Q: The target is the hydroxyphenylacetyl-CoA thioesterase PaaI from Microbacteriaceae.

Target sequence: MTDVATERQGGDRPADEQADAAASDRLNREMMQRDLASAMLGMVVERDDPGHAVVSMRVREDMTNGFAITHGGLVFTLADTAFAIACNEDHRVTVAAGADITFLKSTVAGQTLTATAVRRARSGRTGLYDVTVVDEQGDAVAEFRGRSISTNRTI

Starting minibinder: SAKSRIKYFIEDLEFVLKIAEKKLKEGKLRGSRVGRRVFSQAEMQMERVESDPEVKEYEKDPEFKKLVKLFKKLAKAYEEGSSSSQ

A model of the two together, with the target as the first chain:
Amino acid sequence: MTDVATERQGGDRPADEQADAAASDRLNREMMQRDLASAMLGMVVERDDPGHAVVSMRVREDMTNGFAITHGGLVFTLADTAFAIACNEDHRVTVAAGADITFLKSTVAGQTLTATAVRRARSGRTGLYDVTVVDEQGDAVAEFRGRSISTNRTI
Amino acid sequence: SAKSRIKYFIEDLEFVLKIAEKKLKEGKLRGSRVGRRVFSQAEMQMERVESDPEVKEYEKDPEFKKLVKLFKKLAKAYEEGSSSSQ
């Protein structure tokens, strides 16, 4: 069975932009409600606009590695969560096609990490997003770049 | 002393409740889309704590009682701002 593509690339008019933003809000709300990993890690979504997400997490003692610093995989998970929210900008389910991270500063239990994901570019089904993870003093902890691809699935 | 996982659930609850309280003080808990999302996340974390069988060990702990009172304050403020459901 052949799917018929009827989607628009971003909003062409104010009403289309409002409809895309509403669809993005619903998609991200449902996605995060079912995201057991982010809930288990206590992440809090503080912004979830199309192409702009902010997610925070307090580092617990059970999130540290054998050197008592925040496990790098959990810093990645925080950045990836912000990326996932930011890249789901319209009706189309959009998933990661690739990502890389650079760790800049170690953190420890008791600190608060904040990931800010912003759209850098979108072209067709492909998106590029930058995520900065900072500690509570605003120091850069990690830089993350995500590449997204929009699927034919919609909500 | 041996620790259960509920200590970590309580830490997560405290974290989201502080954020929700900030939104309430700014008039943006129910009054913003993100504030409504933060409160929903606080409800999920409260349920996670309440459903843990070891929660009874914390019922008389003064710090835990403060968190429960804060949640109830936020919930009351949220409900008083409610309009008809969709």
């Amino acid at each position: 069975m052949t799917d018929v593509a009827t989607e628009r690339q971003g909003g062409d008019r104010p009403a289309d932009e409002q409809a895309d933003a509403a669809a993005s809000d619903r998609l991200n709300r449902e996605m995060m409600q079912r995201d057991l990993a982010s809930a288990m890690l206590g992440m809090v979504v503080e912004r979830d606009d199309p192409g702009h997400a902010v997610v925070s997490m307090r580092v617990r003692e059970d999130m540290t590695n054998g050197f008592a610093i925040t496990h790098g995989g959990l810093v990645f998970t925080l950045a990836d969560t912000a990326f996932a929210i930011a890249c789901n900008e319209d009706h189309r389910v959009t998933v990661a096609a690739g990502a890389d991270i650079t760790f800049l500063k170690s953190t420890v239990a008791g600190q608060t990490l904040t990931a800010t994901a912003v759209r850098r570019a979108r072209s067709g089904r492909t998106g590029l997003y930058d995520v900065t993870v900072v500690d509570e003093q605003g120091d850069a902890v990690a830089e993350f770049r995500g590449r997204s691809i929009s699927t034919n699935r919609t909500i | 002393s041996a620790k259960s996982r509920i200590k970590y659930f309580i830490e997560d609850l405290e974290f989201v409740l502080k954020i929700a309280e900030k939104k309430l003080k700014e008039g943006k808990l129910r009054g913003s889309r993100v504030g409504r999302r933060v409160f929903s996340q606080a409800e999920m974390q409260m349920e996670r704590v309440e459903s843990d069988p070891e929660v009874k060990e914390y019922e008389k702990d003064p710090e835990f009682k403060k968190l429960v009172k804060l949640f109830k304050k936020l919930a009351k403020a949220y409900e008083e701002g409610s309009s008809s459901s969709q």

A: All structures and binding outcomes here are predictions from modeled complexes, not measurements.

Q: For the first round, assess whether R37M damages predicted binding to the target.

A: It does; predicted binding suffers badly. The binder's Arg37, on helix 2, forms salt bridges with target Asp25 and Asp48, despite lying near the target's positive Arg29. With methionine there, no reliable complex emerges. Losing those bridges with nothing to compensate is the likely cause.

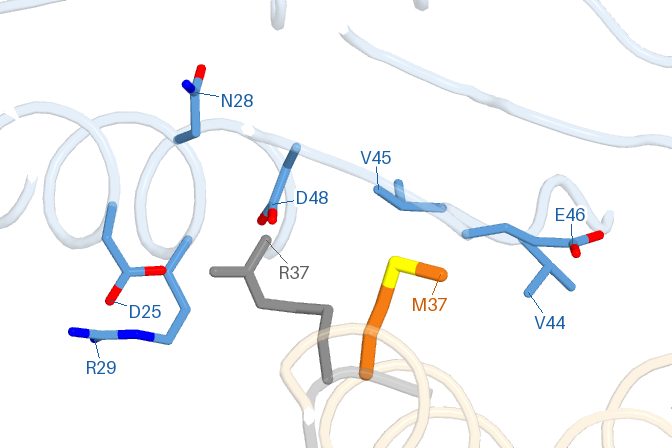
R37M overlaid on the parent's pose, with the old side chain gray, the new one orange, and target residues including Asp25, Arg29 and Asp48 blue. These views use one predicted model apiece and draw its polar contacts as dashes; a bond that most other predictions lack is treated as absent in the text.

Q: Is F15W expected to increase the binder's affinity?

A: No; a decrease is expected. Phe15, on binder helix 1, rests against target Val44, Ser56, Met57, Arg58 and Thr112. Tryptophan adds a hydrogen bond to Ser56 but loses touch with Met57, suggesting that the larger ring fits this patch less well.

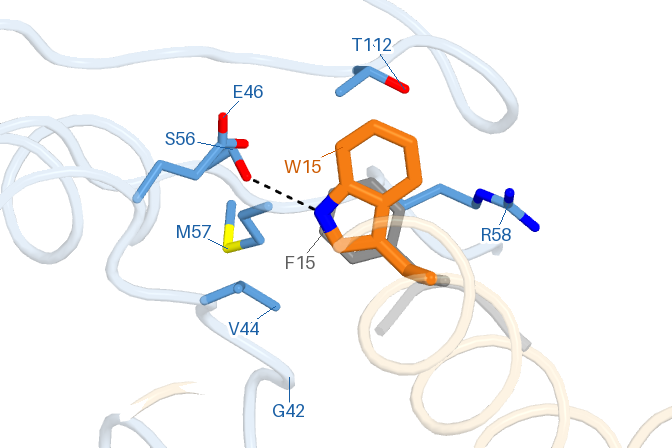
F15W with target Val44, Ser56, Met57, Arg58 and Thr112.

Q: Should R5N+R33F be considered a gain-of-binding variant?

A: No, it is predicted to lose heavily. Binder Arg5 makes no lasting contact, but Arg33 on helix 2 pairs with target Asp25, Asp48 and Asp49. The variant has no dependable placement. Phenylalanine plausibly suits that acidic cluster poorly, though the two replacements are not separated.

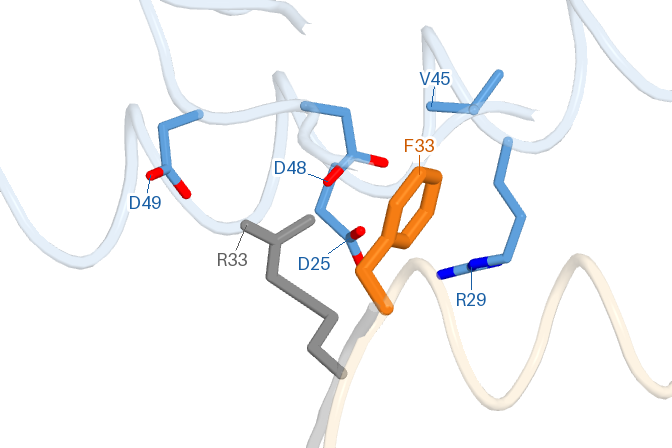
R33F overlaid on the parent's pose, near target Asp25, Asp48 and Asp49.

Q: If F15L went into the binder, would the complex be more or less stable?

A: Much less stable, by prediction. The binder gives up the ring lying across target Val44, Ser56, Met57, Arg58 and Thr112, and no longer docks convincingly. Leucine is hydrophobic too, so this patch seems to need a broad, flat side chain as well.

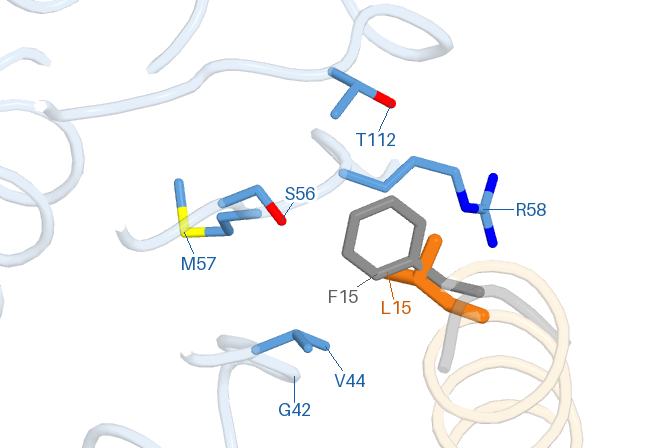
F15L with target Val44, Ser56, Met57 and Arg58.

Q: Would D12Q+V16P be a gain or a loss for binding?

A: A large predicted loss. On helix 1, binder Asp12 forms a salt bridge with target Arg60 and touches Gly42, while binder Val16 meets target Val44. The variant's position is uncertain. Proline lacks the backbone hydrogen that a helix relies on, making it a natural suspect, but glutamine may contribute.

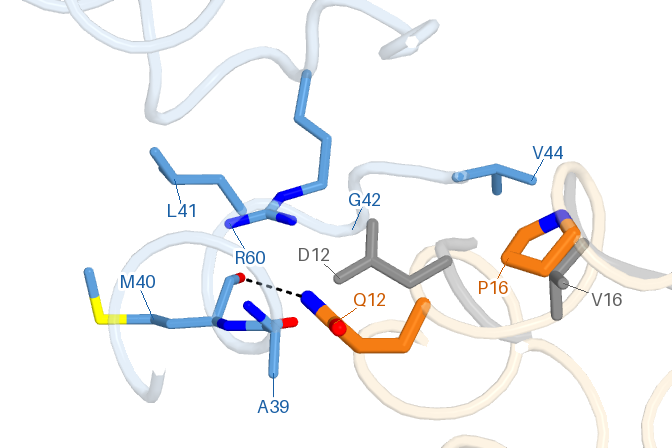
D12Q+V16P with target Gly42, Val44 and Arg60.

Q: Assess whether R37I+M44S damages binding.

A: It does; modeled binding falls sharply. The replacements remove binder Arg37's bridges to target Asp25 and Asp48 and shrink binder Met44, which leans on target Ala39. No credible bound arrangement remains, and either change could be responsible.

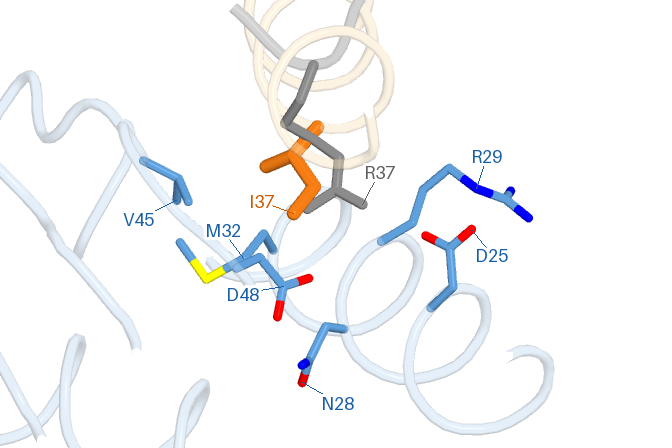
R37I with target Asp25, Arg29, Met32 and Asp48.

Q: Is Y8R+R48W expected to increase affinity?

A: No; a large decrease is expected. Binder Tyr8 lies against target Arg60 and Asp62. Arginine there gains a salt bridge to Asp62 but puts a positive charge beside Arg60. At binder position 48, tryptophan touches target Ala39 and Met40 without the hydrogen bonds arginine makes to their backbone. Binder Gln41 also shifts its hydrogen bond from the backbone of target Val45 to that of Met43. Repulsion and lost bonds may together outweigh the new bridge.

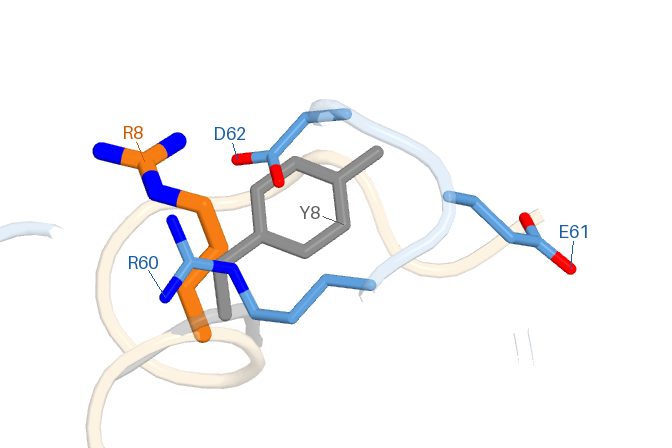
Y8R with target Arg60, Glu61 and Asp62.

Q: Should Y8K+E11Y be considered a gain-of-binding variant?

A: No, the predicted effect is neutral, so the parent sequence stays. Replacing the binder's Tyr8 with lysine adds a bridge to target Asp62, along with a like charge near Arg60. Binder Glu11 only grazes target Arg58 and Arg60, whereas tyrosine lies along Arg58, Val59 and Arg60, hydrogen bonding to Arg58 and the Val59 backbone. Binder Glu14 also pairs with target Arg58. Extra contacts need not add up to a better design.

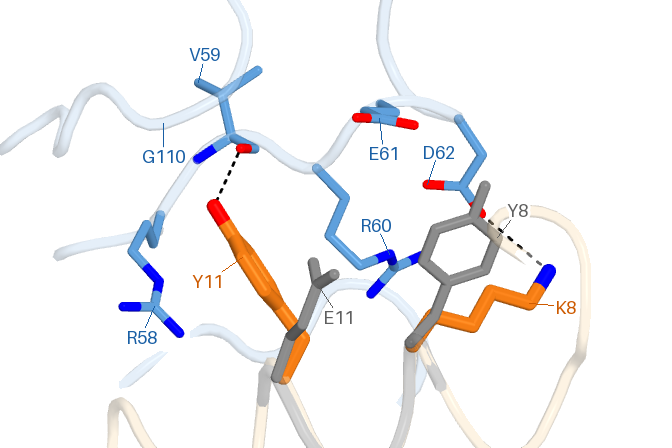
Y8K+E11Y with target Arg58, Val59, Arg60 and Asp62.

Q: If D12N+R37M went in, would the complex be more or less stable?

A: More stable in the prediction, and this becomes the parent sequence. Binder Asn12 trades aspartate's salt bridge with target Arg60 for a hydrogen bond, and adds bonds to the backbone of target Ala39 and Met40. Its amide can donate hydrogen bonds, which a carboxylate cannot. Binder Met37 gives up arginine's bridges and nestles against target Asn28, Arg29, Met32 and Val45. Nearby, binder Arg33 exchanges its bridges to target Asp25 and Asp49 for hydrogen bonds to Ser24 and the Ala21 backbone.

Since R37M alone fares so poorly, Asn12 appears to make methionine workable, perhaps by anchoring the binder elsewhere. Whether Met37 itself helps is unresolved.

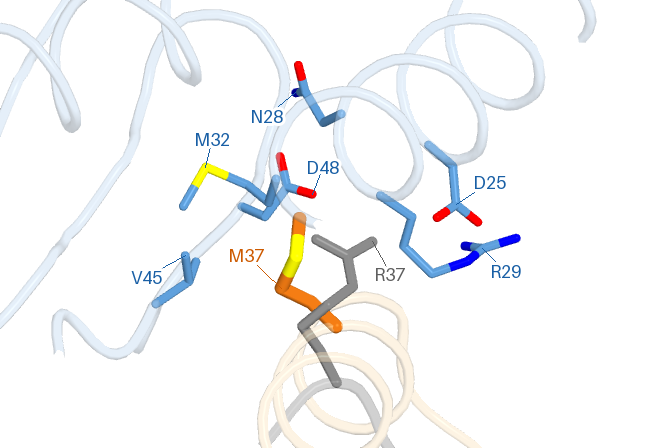
R37M with target Asn28, Arg29, Met32 and Val45.

Q: On that new parent sequence, would Q45V be a gain or a loss?

A: A severe loss is predicted. Binder Gln45, on helix 2, hydrogen bonds to the backbone of target Ala39, and with valine the binder finds no clear seat. Valine cannot supply that bond and is less comfortable in a helix; both could matter.

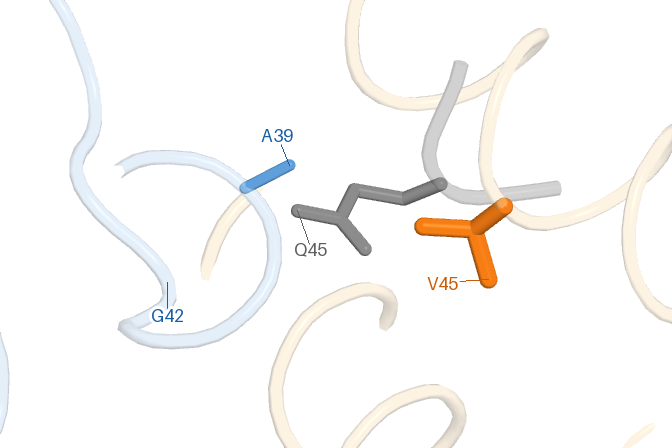
Q45V with target Ala39 and Gly42.

Q: Assess whether F15H+S40E damages binding.

A: It does; computed binding suffers. Binder His15 keeps phenylalanine's contacts with target Val44, Ser56 and Met57, reaches Arg58 and hydrogen bonds to Ser56. On helix 2, binder position 40 swaps a hydrogen bond to target Gln33 for a salt bridge with Arg29. New contacts appear elsewhere, but binder Asn12 and Arg33 lose hydrogen bonds, which may explain the decline. This round cannot divide the blame.

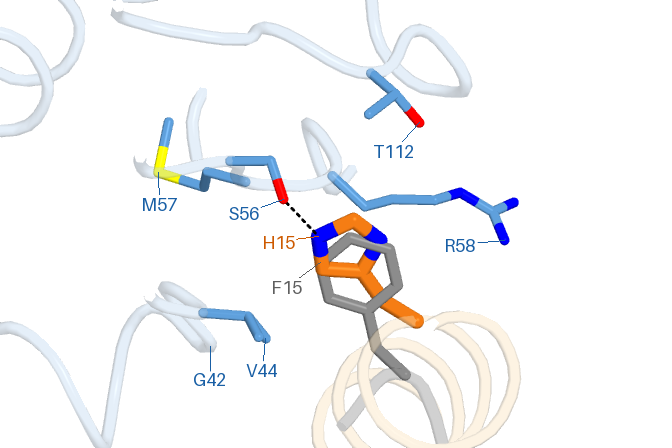
F15H with target Val44, Ser56, Met57 and Arg58.

Q: Is Q41E expected to increase affinity?

A: No; a steep decrease is expected. Binder Gln41, on helix 2, sits against target Val44 and Val45 and hydrogen bonds to the backbone of Met43 and Val45. Glutamate has nearly the same shape, yet yields no trustworthy complex. It probably suffers from lacking a hydrogen bond donor and pressing a charge against the target's backbone.

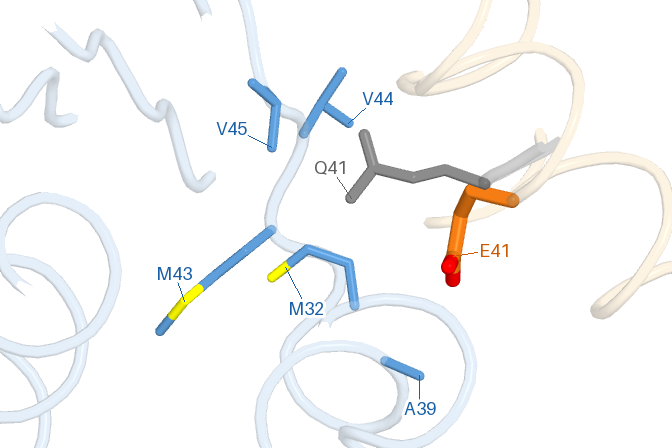
Q41E overlaid on the parent's pose, near target Met43, Val44 and Val45.

Q: Should R33I be considered a gain-of-binding variant?

A: No, predicted binding is far weaker. Binder Arg33 forms a salt bridge with target Asp48 and hydrogen bonds to Ser24 and the backbone of Ala21 and Asp48. Isoleucine's side chain can do none of this, and the docking becomes unreliable. As a lone replacement, it points to a need for a long, positive hydrogen bond donor here.

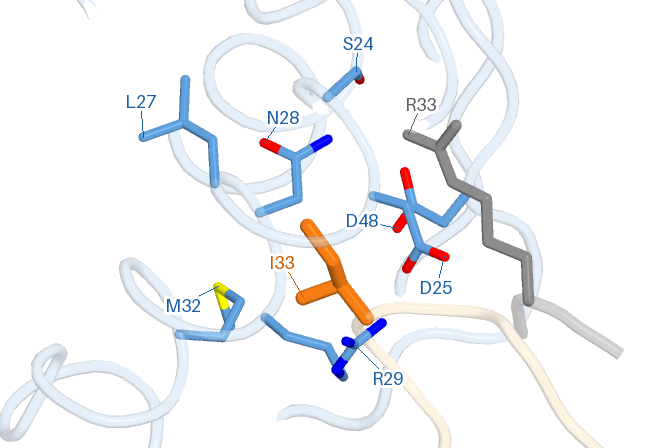
R33I overlaid on the parent's pose, near target Ser24, Asp25 and Asp48.

Q: If V34S went in, would the complex be more or less stable?

A: More stable, as modeled, so V34S joins D12N+R37M in the parent sequence. Binder Val34, on helix 2, contacts target Glu46 and Arg47, while serine only brushes that strand. Elsewhere, binder Glu14 gains a bridge to target Arg58, binder Lys23 bonds to the backbone of target Glu46, and binder Ser40 meets target Arg29. A smaller, polar side chain may let the helices settle better, though serine's own contacts do not explain the gain.

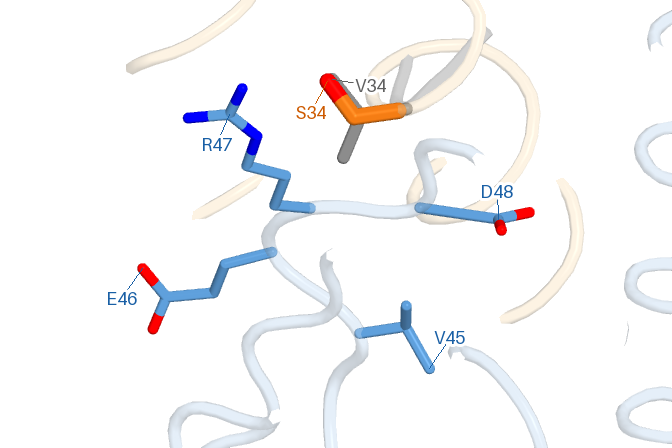
V34S with target Val45, Glu46, Arg47 and Asp48.

Q: Would E11T+E14Y be a gain or a loss?

A: A predicted loss. Binder Glu11 lies at the fringe of target Arg58 and Arg60, and binder Glu14 pairs with that Arg58. Neither new residue holds a steady contact. Binder Asn12 also loses its bond to target Arg60, and binder Phe15 slips off target Val44 and Ser56. Despite a few new contacts elsewhere, removing both acids seems to loosen this part of helix 1.

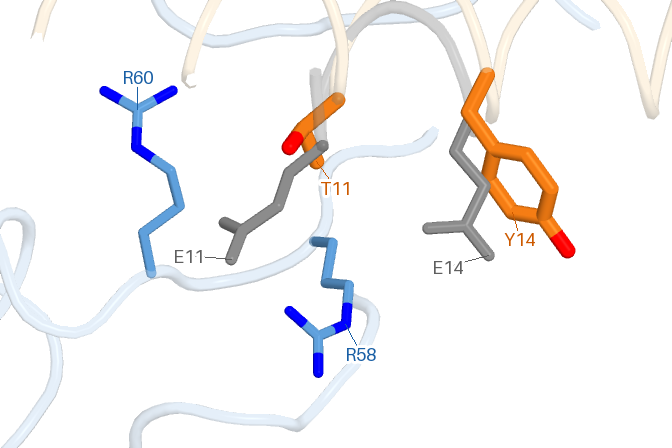
E11T+E14Y with target Arg58 and Arg60.

Q: Assess whether R33A+Q41M damages binding.

A: It does; predicted binding suffers greatly. Alanine cannot reproduce binder Arg33's network with target Ala21, Ser24 and Asp48, and methionine lacks the amide that ties binder Gln41 to target Met43 and Val45. No well-defined complex results, presumably because two polar anchors go at once, though their shares are unknown.

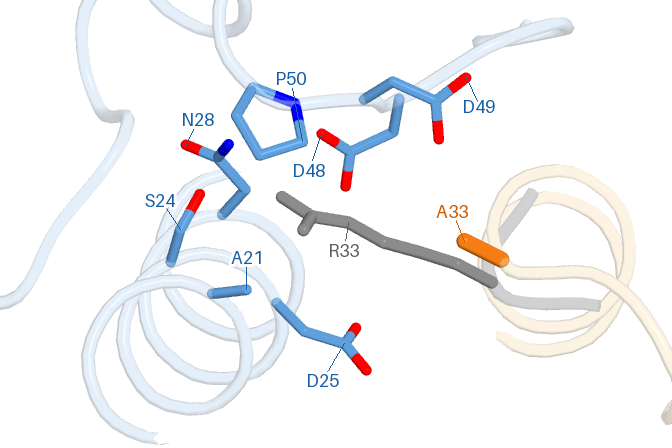
R33A overlaid on the parent's pose, near target Ala21, Ser24, Asp25 and Asp48.

Q: Is S40E alone expected to increase affinity?

A: No; a decrease is expected. Binder Ser40 touches target Arg29 and hydrogen bonds to target Gln33, whereas glutamate forms a salt bridge with that arginine. Meanwhile, binder Arg33 regains a bridge to target Asp25 but loses its bonds to Ala21 and Ser24. The same shift accompanies F15H+S40E, suggesting that glutamate here disturbs the neighboring anchor.

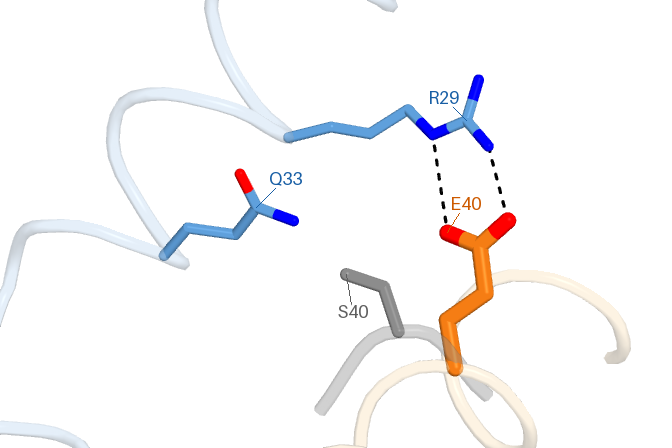
S40E with target Arg29 and Gln33.

Q: Which design is best overall?

A: The one carrying D12N+V34S+R37M. Its predicted binding is far better than the starting design's, and its interface is modeled with confidence.

Final sequence: SAKSRIKYFIENLEFVLKIAEKKLKEGKLRGSRSGRMVFSQAEMQMERVESDPEVKEYEKDPEFKKLVKLFKKLAKAYEEGSSSSQ

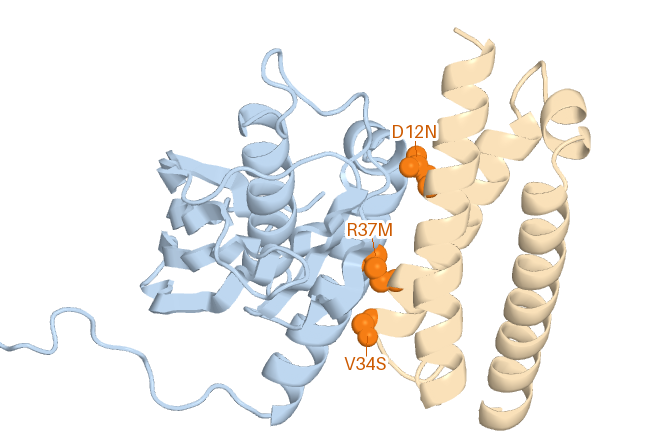
The whole final complex, with the target pale blue, the binder pale orange, and the side chains changed by D12N+V34S+R37M as orange spheres.

Q: What does this target want from a binder?

A: The predictions favor two helices covering the target's stretch from Ala39 to Asp48, with neutral amides at binder positions 12, 41 and 45 hydrogen bonding to its backbone. Binder Val16, Ile19 and Val38 gather around target Val44, alongside binder Phe15, which does better than leucine or tryptophan. For charge, they favor binder Arg33 facing the acidic patch around target Asp48, and probably binder Glu14 facing target Arg58. Serine is preferred to valine at binder position 34 and to glutamate at 40, and methionine suits position 37 when Asn12 accompanies it.

The predictions argue against a hydrophobic residue at binder position 33, an acid at 40 or 41, valine at 45 and, less directly, proline within helix 1. They also discourage adding a salt bridge at the expense of existing hydrogen bonds, or dismissing a replacement after seeing it in only one sequence.